Mutational analysis of a minibinder against a DUF192 domain-containing protein

The target was a DUF192 domain-containing protein from Bacillota.

Target sequence: MKAFINNSEVIISVKRADTFKTRLVGLLDRKSIEPDEGLLLLRCTSIHCFFMKFTIDVVYLSREMEVLYIETVKPWKIGKMVKNCVHVLELQEGAAKKISVGDIIVFNE

Starting minibinder sequence: GEEEEEEEEEAIKQVIRIYAIAAAPLYKEIRKELPDITPRELARLVLNRFGVDDEEHVEIFLEAFDEAQ

Predicted structure:
Amino acid sequence: MKAFINNSEVIISVKRADTFKTRLVGLLDRKSIEPDEGLLLLRCTSIHCFFMKFTIDVVYLSREMEVLYIETVKPWKIGKMVKNCVHVLELQEGAAKKISVGDIIVFNE
Amino acid sequence: GEEEEEEEEEAIKQVIRIYAIAAAPLYKEIRKELPDITPRELARLVLNRFGVDDEEHVEIFLEAFDEAQ
């Protein structure tokens, strides 16, 4: 999948995590993530970085894919509890600077 | 079939125990950010990421969490 904001491509390679196994593995088998990569955790209202090997940017999304909150989360930390969060997009540390609260993200091929 | 489903469920339970054990020594630090969080609420938070935050799985988390403290 690709992620778009205002018809502009912002993330080239987004993988889906919508099963127990994909949500568990997440980025745990990685040492890093590229600037143009993302992991979309579907139907996920909270995140933690237990066992993670690197810091990530976390984008909290409403049911309508509106950006509710953005933060950077270090290994072994728990992300903020964000009201109305339904999905989470995990990105390389610093990659979320091109994303703003209130943006609506469109995911398509 | 039935054997594969039982193996998957046991694997899920083992993952829950692993995360409960990992979370136990971090509970005091977590409370610095979330002062009122209970172990049950922490269990739901952790297990929500995996989609297994129902009461049965929460109890498995809590049992391992309590023992690891």

All structures and outcomes described here were computed, and none was measured in an experiment.

The first mutant combined Y19H in the binder's first helix with F50L in its second, and predicted affinity fell sharply. Binder Tyr19 had rested against target Leu24, His48, Phe50 and Phe51, and the binder's own Phe50 against target Phe20, Arg23 and Leu24. The mutant could not be placed reliably on the target. Smaller side chains probably covered this largely nonpolar surface less well, although the two effects could not be separated.

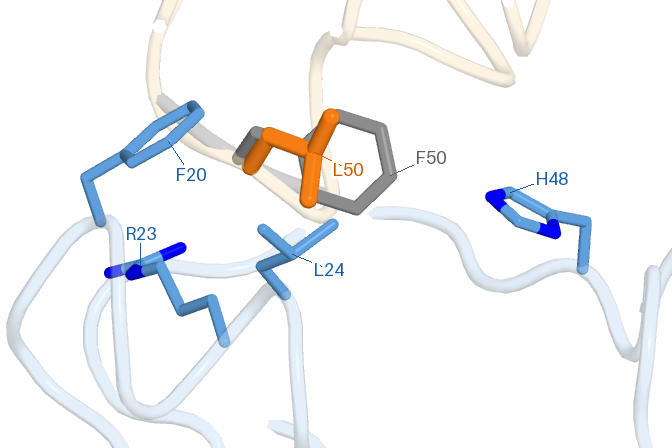
Binder mutation F50L, with the old side chain in gray, the new one in orange, and target Phe20, Arg23, Leu24 and His48 in blue. The close-ups each come from a single predicted structure, whose polar contacts are dashed; the text goes by what most predictions agree on, which may be fewer bonds.

G51A, in the loop after the binder's second helix, was predicted to be advantageous. Gly51 had only grazed target Arg23, whereas Ala51 lay against both Arg23 and Arg43. The added methyl group, perhaps helped by a stiffer loop, apparently outweighed the loss of hydrogen bonds from binder Asn48 and Arg49 to the target backbone at Thr45, Ser46 and His48. This mutant became the best design so far.

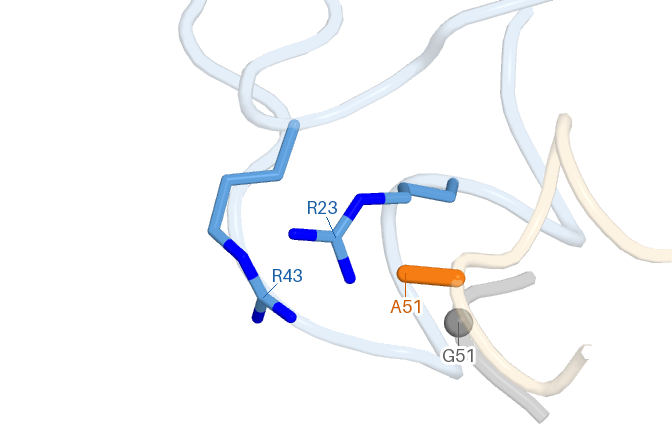
Binder mutation G51A beside target Arg23 and Arg43.

When N48L was added in the second helix, predicted affinity fell steeply. Binder Asn48 had formed a hydrogen bond with target Thr45, and with leucine no dependable complex emerged. Leucine is similar in size but lacks the amide, which suggested that this site needed a polar partner. Asn48 was retained.

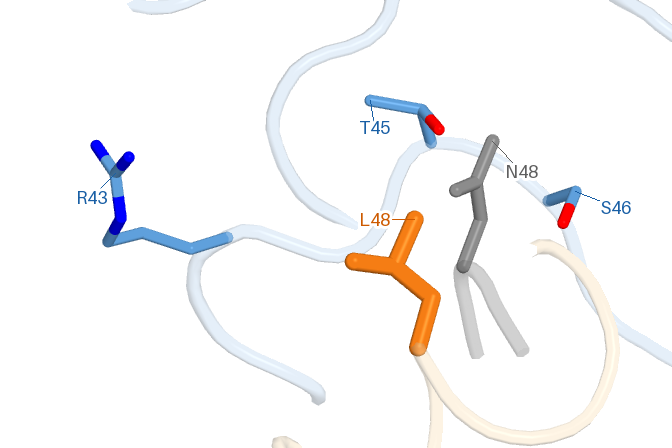
Binder mutation N48L with target Arg43, Thr45 and Ser46.

The next mutant carried E41Q, also in the second helix, and was predicted to be damaging. Neither glutamate nor glutamine at binder position 41 touched the target consistently, so the contacts did not explain the cost of removing the charge.

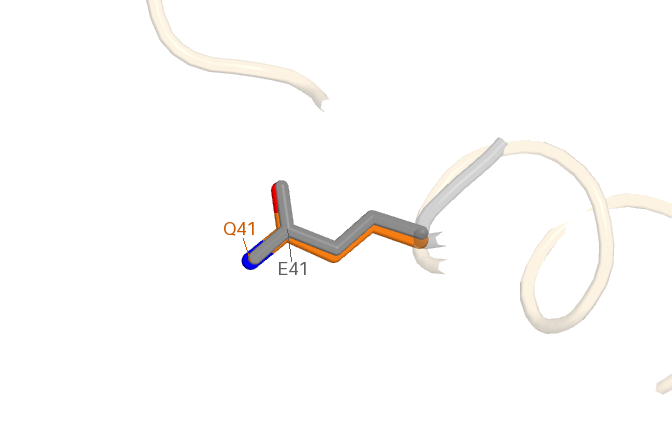
Binder mutation E41Q, with no target residue near enough to draw.

With I12Q in the first helix, predicted affinity fell far below that of the best design so far. Binder Ile12 had packed against target Phe20, and the mutant had no trustworthy binding arrangement. A polar amide was presumably a poor substitute for a branched hydrocarbon beside that aromatic ring.

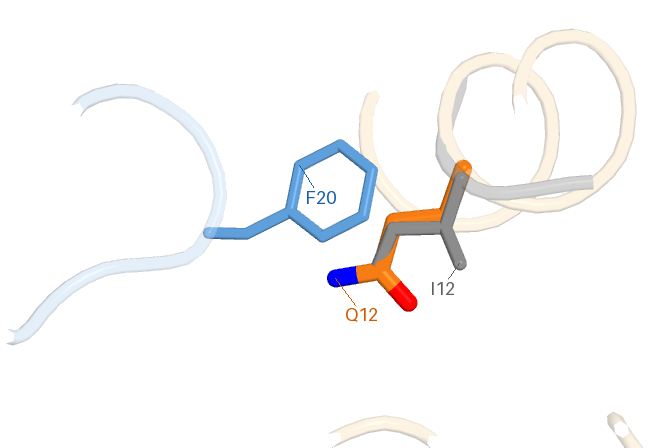
Binder mutation I12Q next to target Phe20.

Pairing E41Q with F50L in the second helix was predicted to be severely damaging, and the binder's position on the target became uncertain. Binder Glu41 had no lasting partner, while binder Phe50 had met target Phe20, Arg23 and Leu24. Because E41Q alone had cost less, losing the aromatic ring probably accounted for the further decline.

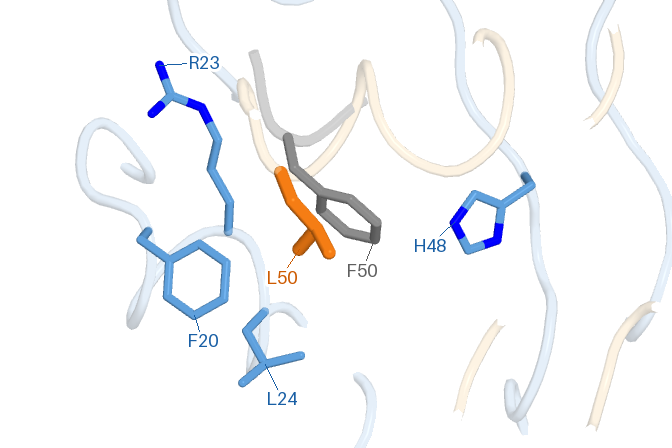
Binder mutation F50L among target Phe20, Arg23, Leu24 and His48.

The loop mutation V52L produced a large fall in predicted affinity. Binder Leu52 still touched target Phe20, as valine had, and binder Asn48 regained its hydrogen bonds to the backbone of target Thr45 and Ser46. However, binder Tyr19 lost contact with target Leu24. The longer side chain may have shifted the binder on the hydrophobic surface in a way that the recovered bonds could not offset.

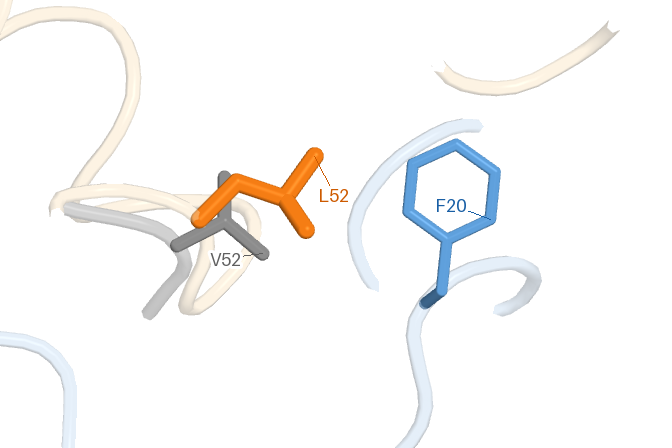
Binder mutation V52L beside target Phe20.

E10R and Y19H were introduced together in the first helix, and predicted affinity fell heavily. No reliable complex was obtained. Binder Glu10 had made no persistent contact, whereas Tyr19 had spanned target Leu24, His48, Phe50 and Phe51. The smaller, more polar histidine was therefore the likelier cause, though an effect of the charge reversal could not be excluded. The best design so far still carried only G51A.

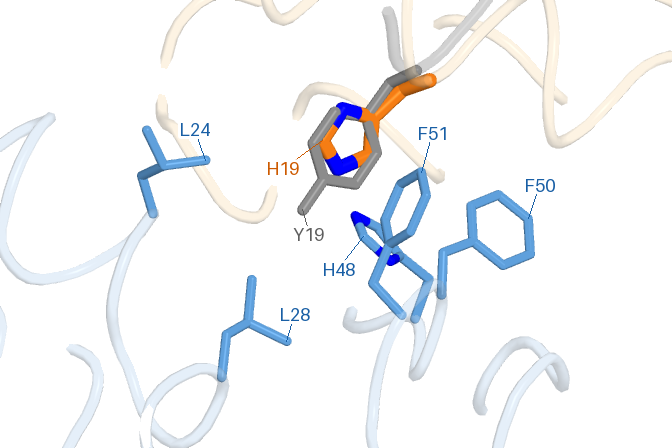
Binder mutation Y19H with target Leu24, Leu28, His48, Phe50 and Phe51.

L45V and F50W were introduced together in the second helix, and predicted affinity rose. Binder Val45 kept the backbone hydrogen bond to target Ser46 and the contact with Met81, but gave up leucine's packing against Ser46 and Ile78. Binder Trp50 preserved the contacts with target Phe20, Arg23 and Leu24 and added a backbone hydrogen bond to Arg23. Nearby, binder Asn48 and Arg49 gained hydrogen bonds to the backbone of target Thr45 and His48, respectively, while binder Val46 lost its backbone bond to His48. The broader indole ring may have seated the helix better, but neither mutation was tested alone. Both were carried forward with G51A.

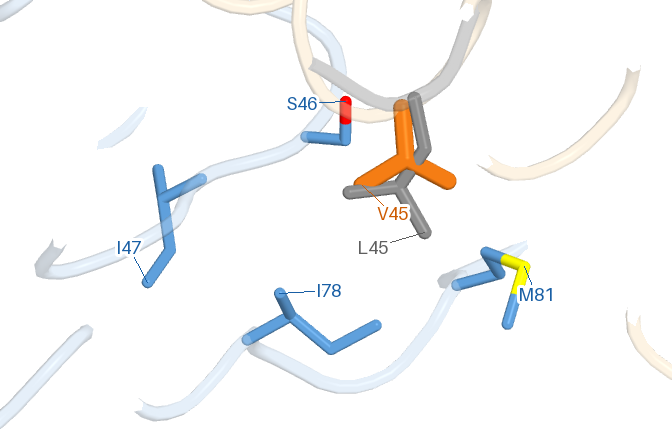
Binder mutation L45V with target Ser46, Ile47, Ile78 and Met81.

On this new background, W50L was predicted to be highly damaging. Without binder Trp50 against target Phe20, Arg23 and Leu24, the modelled complex was no longer well defined. This single mutation supported what the earlier pairs had suggested: the site seemed to need a broad aromatic face, which leucine, although hydrophobic, could not supply.

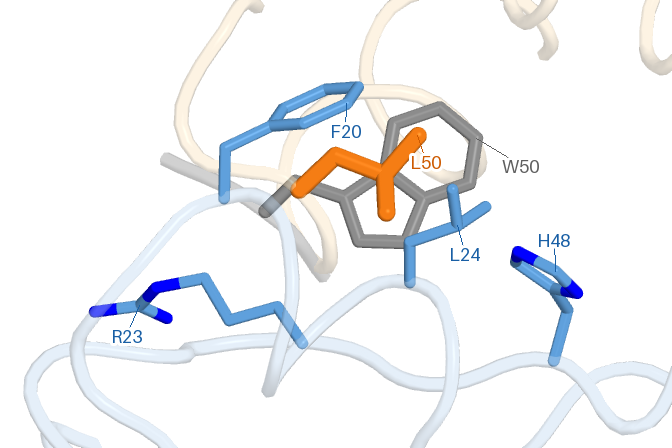
Binder mutation W50L among target Phe20, Arg23, Leu24 and His48.

E33D, at the end of the first helix, was predicted to be tolerated, with essentially no change in computed affinity. Binder Glu33 had formed a salt bridge with target Lys77, which the shorter aspartate scarcely reached. Binder Arg49 also lost its hydrogen bond to the backbone of target His48. New packing, of binder Ile30 with target Ile78 and of Arg49 with target Leu41, may have compensated. The mutation was not kept.

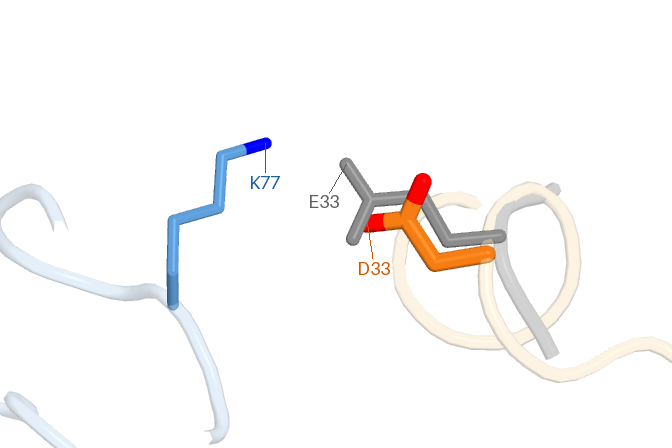
Binder mutation E33D near target Lys77.

Combining I12Q and Y27W in the first helix made predicted affinity fall. Binder Gln12 remained against target Phe20, position 27 had no stable target contact with either side chain, and binder Ile30 gained contact with target Ile78. Polarity beside Phe20 was again a plausible cause. The penalty was milder than for I12Q earlier, which could have reflected either Y27W or the changed second helix.

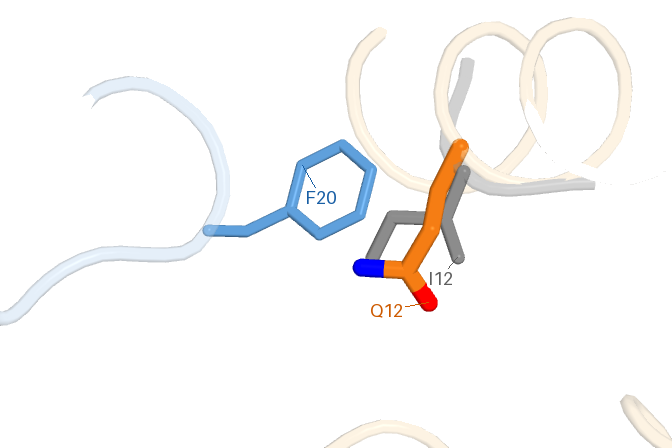
Binder mutation I12Q beside target Phe20.

V52L was then tested in the design containing Val45 and Trp50, where it was predicted to be strongly damaging. Binder Val52 had touched target Phe20, and this time the leucine mutant could not be positioned with confidence. Large losses on both backgrounds suggested that this loop site suited the compact, branched shape of valine.

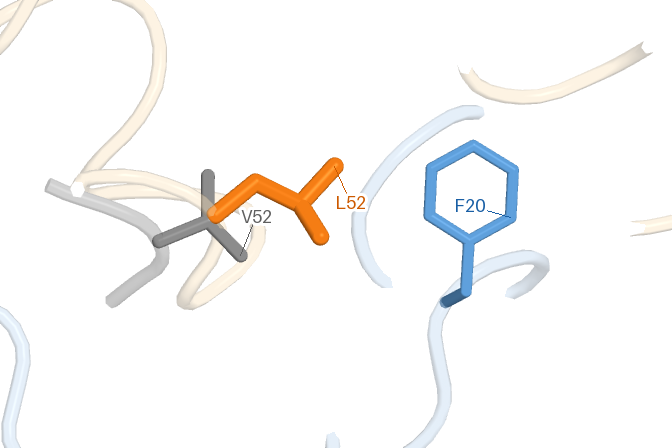
Binder mutation V52L next to target Phe20.

The first-helix mutation Y19I brought a steep fall in predicted affinity and left no credible binding arrangement. Isoleucine is hydrophobic, but probably could not reach across target Leu24, His48, Phe50 and Phe51 as binder Tyr19 had. Together with the histidine mutants, this pointed to a need for a large aromatic side chain.

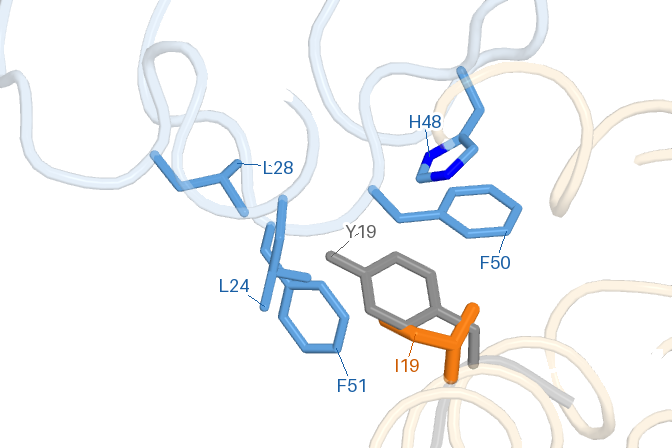
Binder mutation Y19I with target Leu24, Leu28, His48, Phe50 and Phe51.

With L34H, in the loop after the first helix, predicted affinity rose. Binder His34 lay against target Ile78, as leucine had, and the gains appeared nearby: binder Ile30 now met target Phe50 and Ile78, and binder Leu42 also reached Ile78. Histidine may have let both helices settle more closely around that residue. The mutation was incorporated into the best design so far.

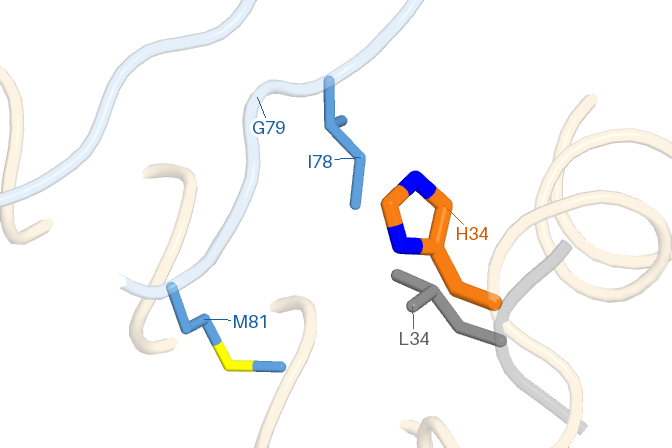
Binder mutation L34H with target Ile78, Gly79 and Met81.

I30R, in the first helix, was predicted to be very damaging. Binder Ile30 had packed against target Phe50 and Ile78, whereas arginine found no steady partner. Binder Leu26, Glu33 and His34 lost their interactions with target Trp76, Lys77 and Ile78, respectively, although binder Arg49 gained contacts with target Leu41 and Ile47. The long, charged side chain probably fitted this nonpolar patch poorly and loosened its neighbours, and Ile30 was retained.

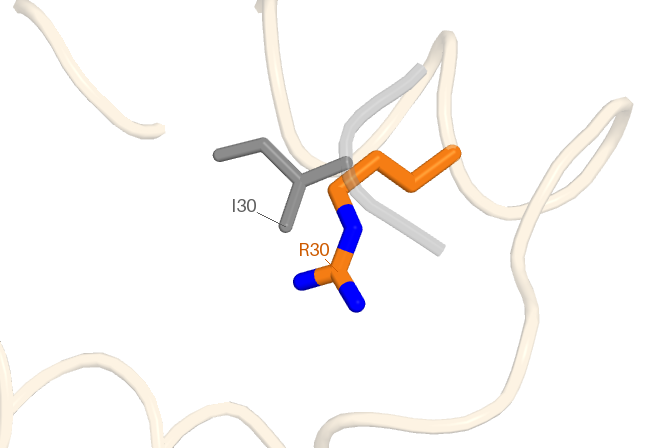
Binder mutation I30R, with the old binder laid onto the new pose and no target residue near enough to draw.

The best design overall carried L34H, L45V, F50W and G51A. Its interface was modelled with confidence, and its predicted affinity was far above that of the starting design.

Final minibinder sequence: GEEEEEEEEEAIKQVIRIYAIAAAPLYKEIRKEHPDITPRELARVVLNRWAVDDEEHVEIFLEAFDEAQ

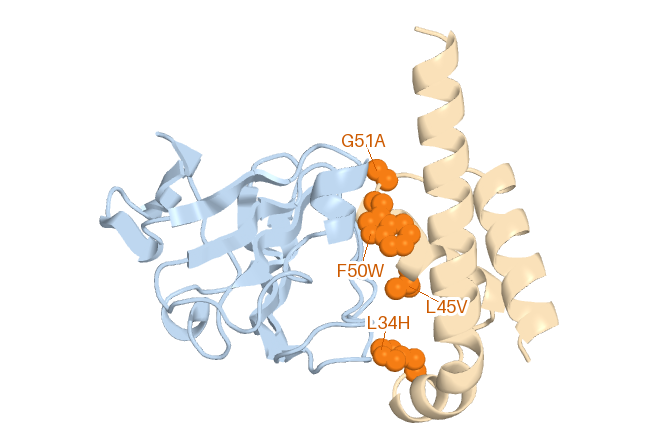
The whole final complex, with the target in pale blue, the binder in pale orange and the side chains that differ from the start as orange spheres.

Taken together, the predictions favored a binder with two large aromatic anchors: Tyr19 against target Leu24, His48, Phe50 and Phe51, and a ring at position 50 against target Phe20, Arg23 and Leu24, with tryptophan doing best in combination with Val45. Around target Phe20, they favored nonpolar isoleucine at binder position 12 and compact valine at 52, with alanine at 51 reaching target Arg43. Around target Ile78, the preferred arrangement brought together binder Ile30, His34, Leu42 and Val45. Polar contacts complemented this packing, with binder Asn48 hydrogen-bonded to target Thr45, and binder Arg49, which was never varied, engaging the target backbone and Glu90. The salt bridge from binder Glu33 to target Lys77 appeared dispensable. The binder changes that the predictions disfavored were smaller side chains at 19 or 50, polar or charged ones at 12 or 30, leucine at 48 or 52 and, for reasons the contacts did not reveal, glutamine at 41.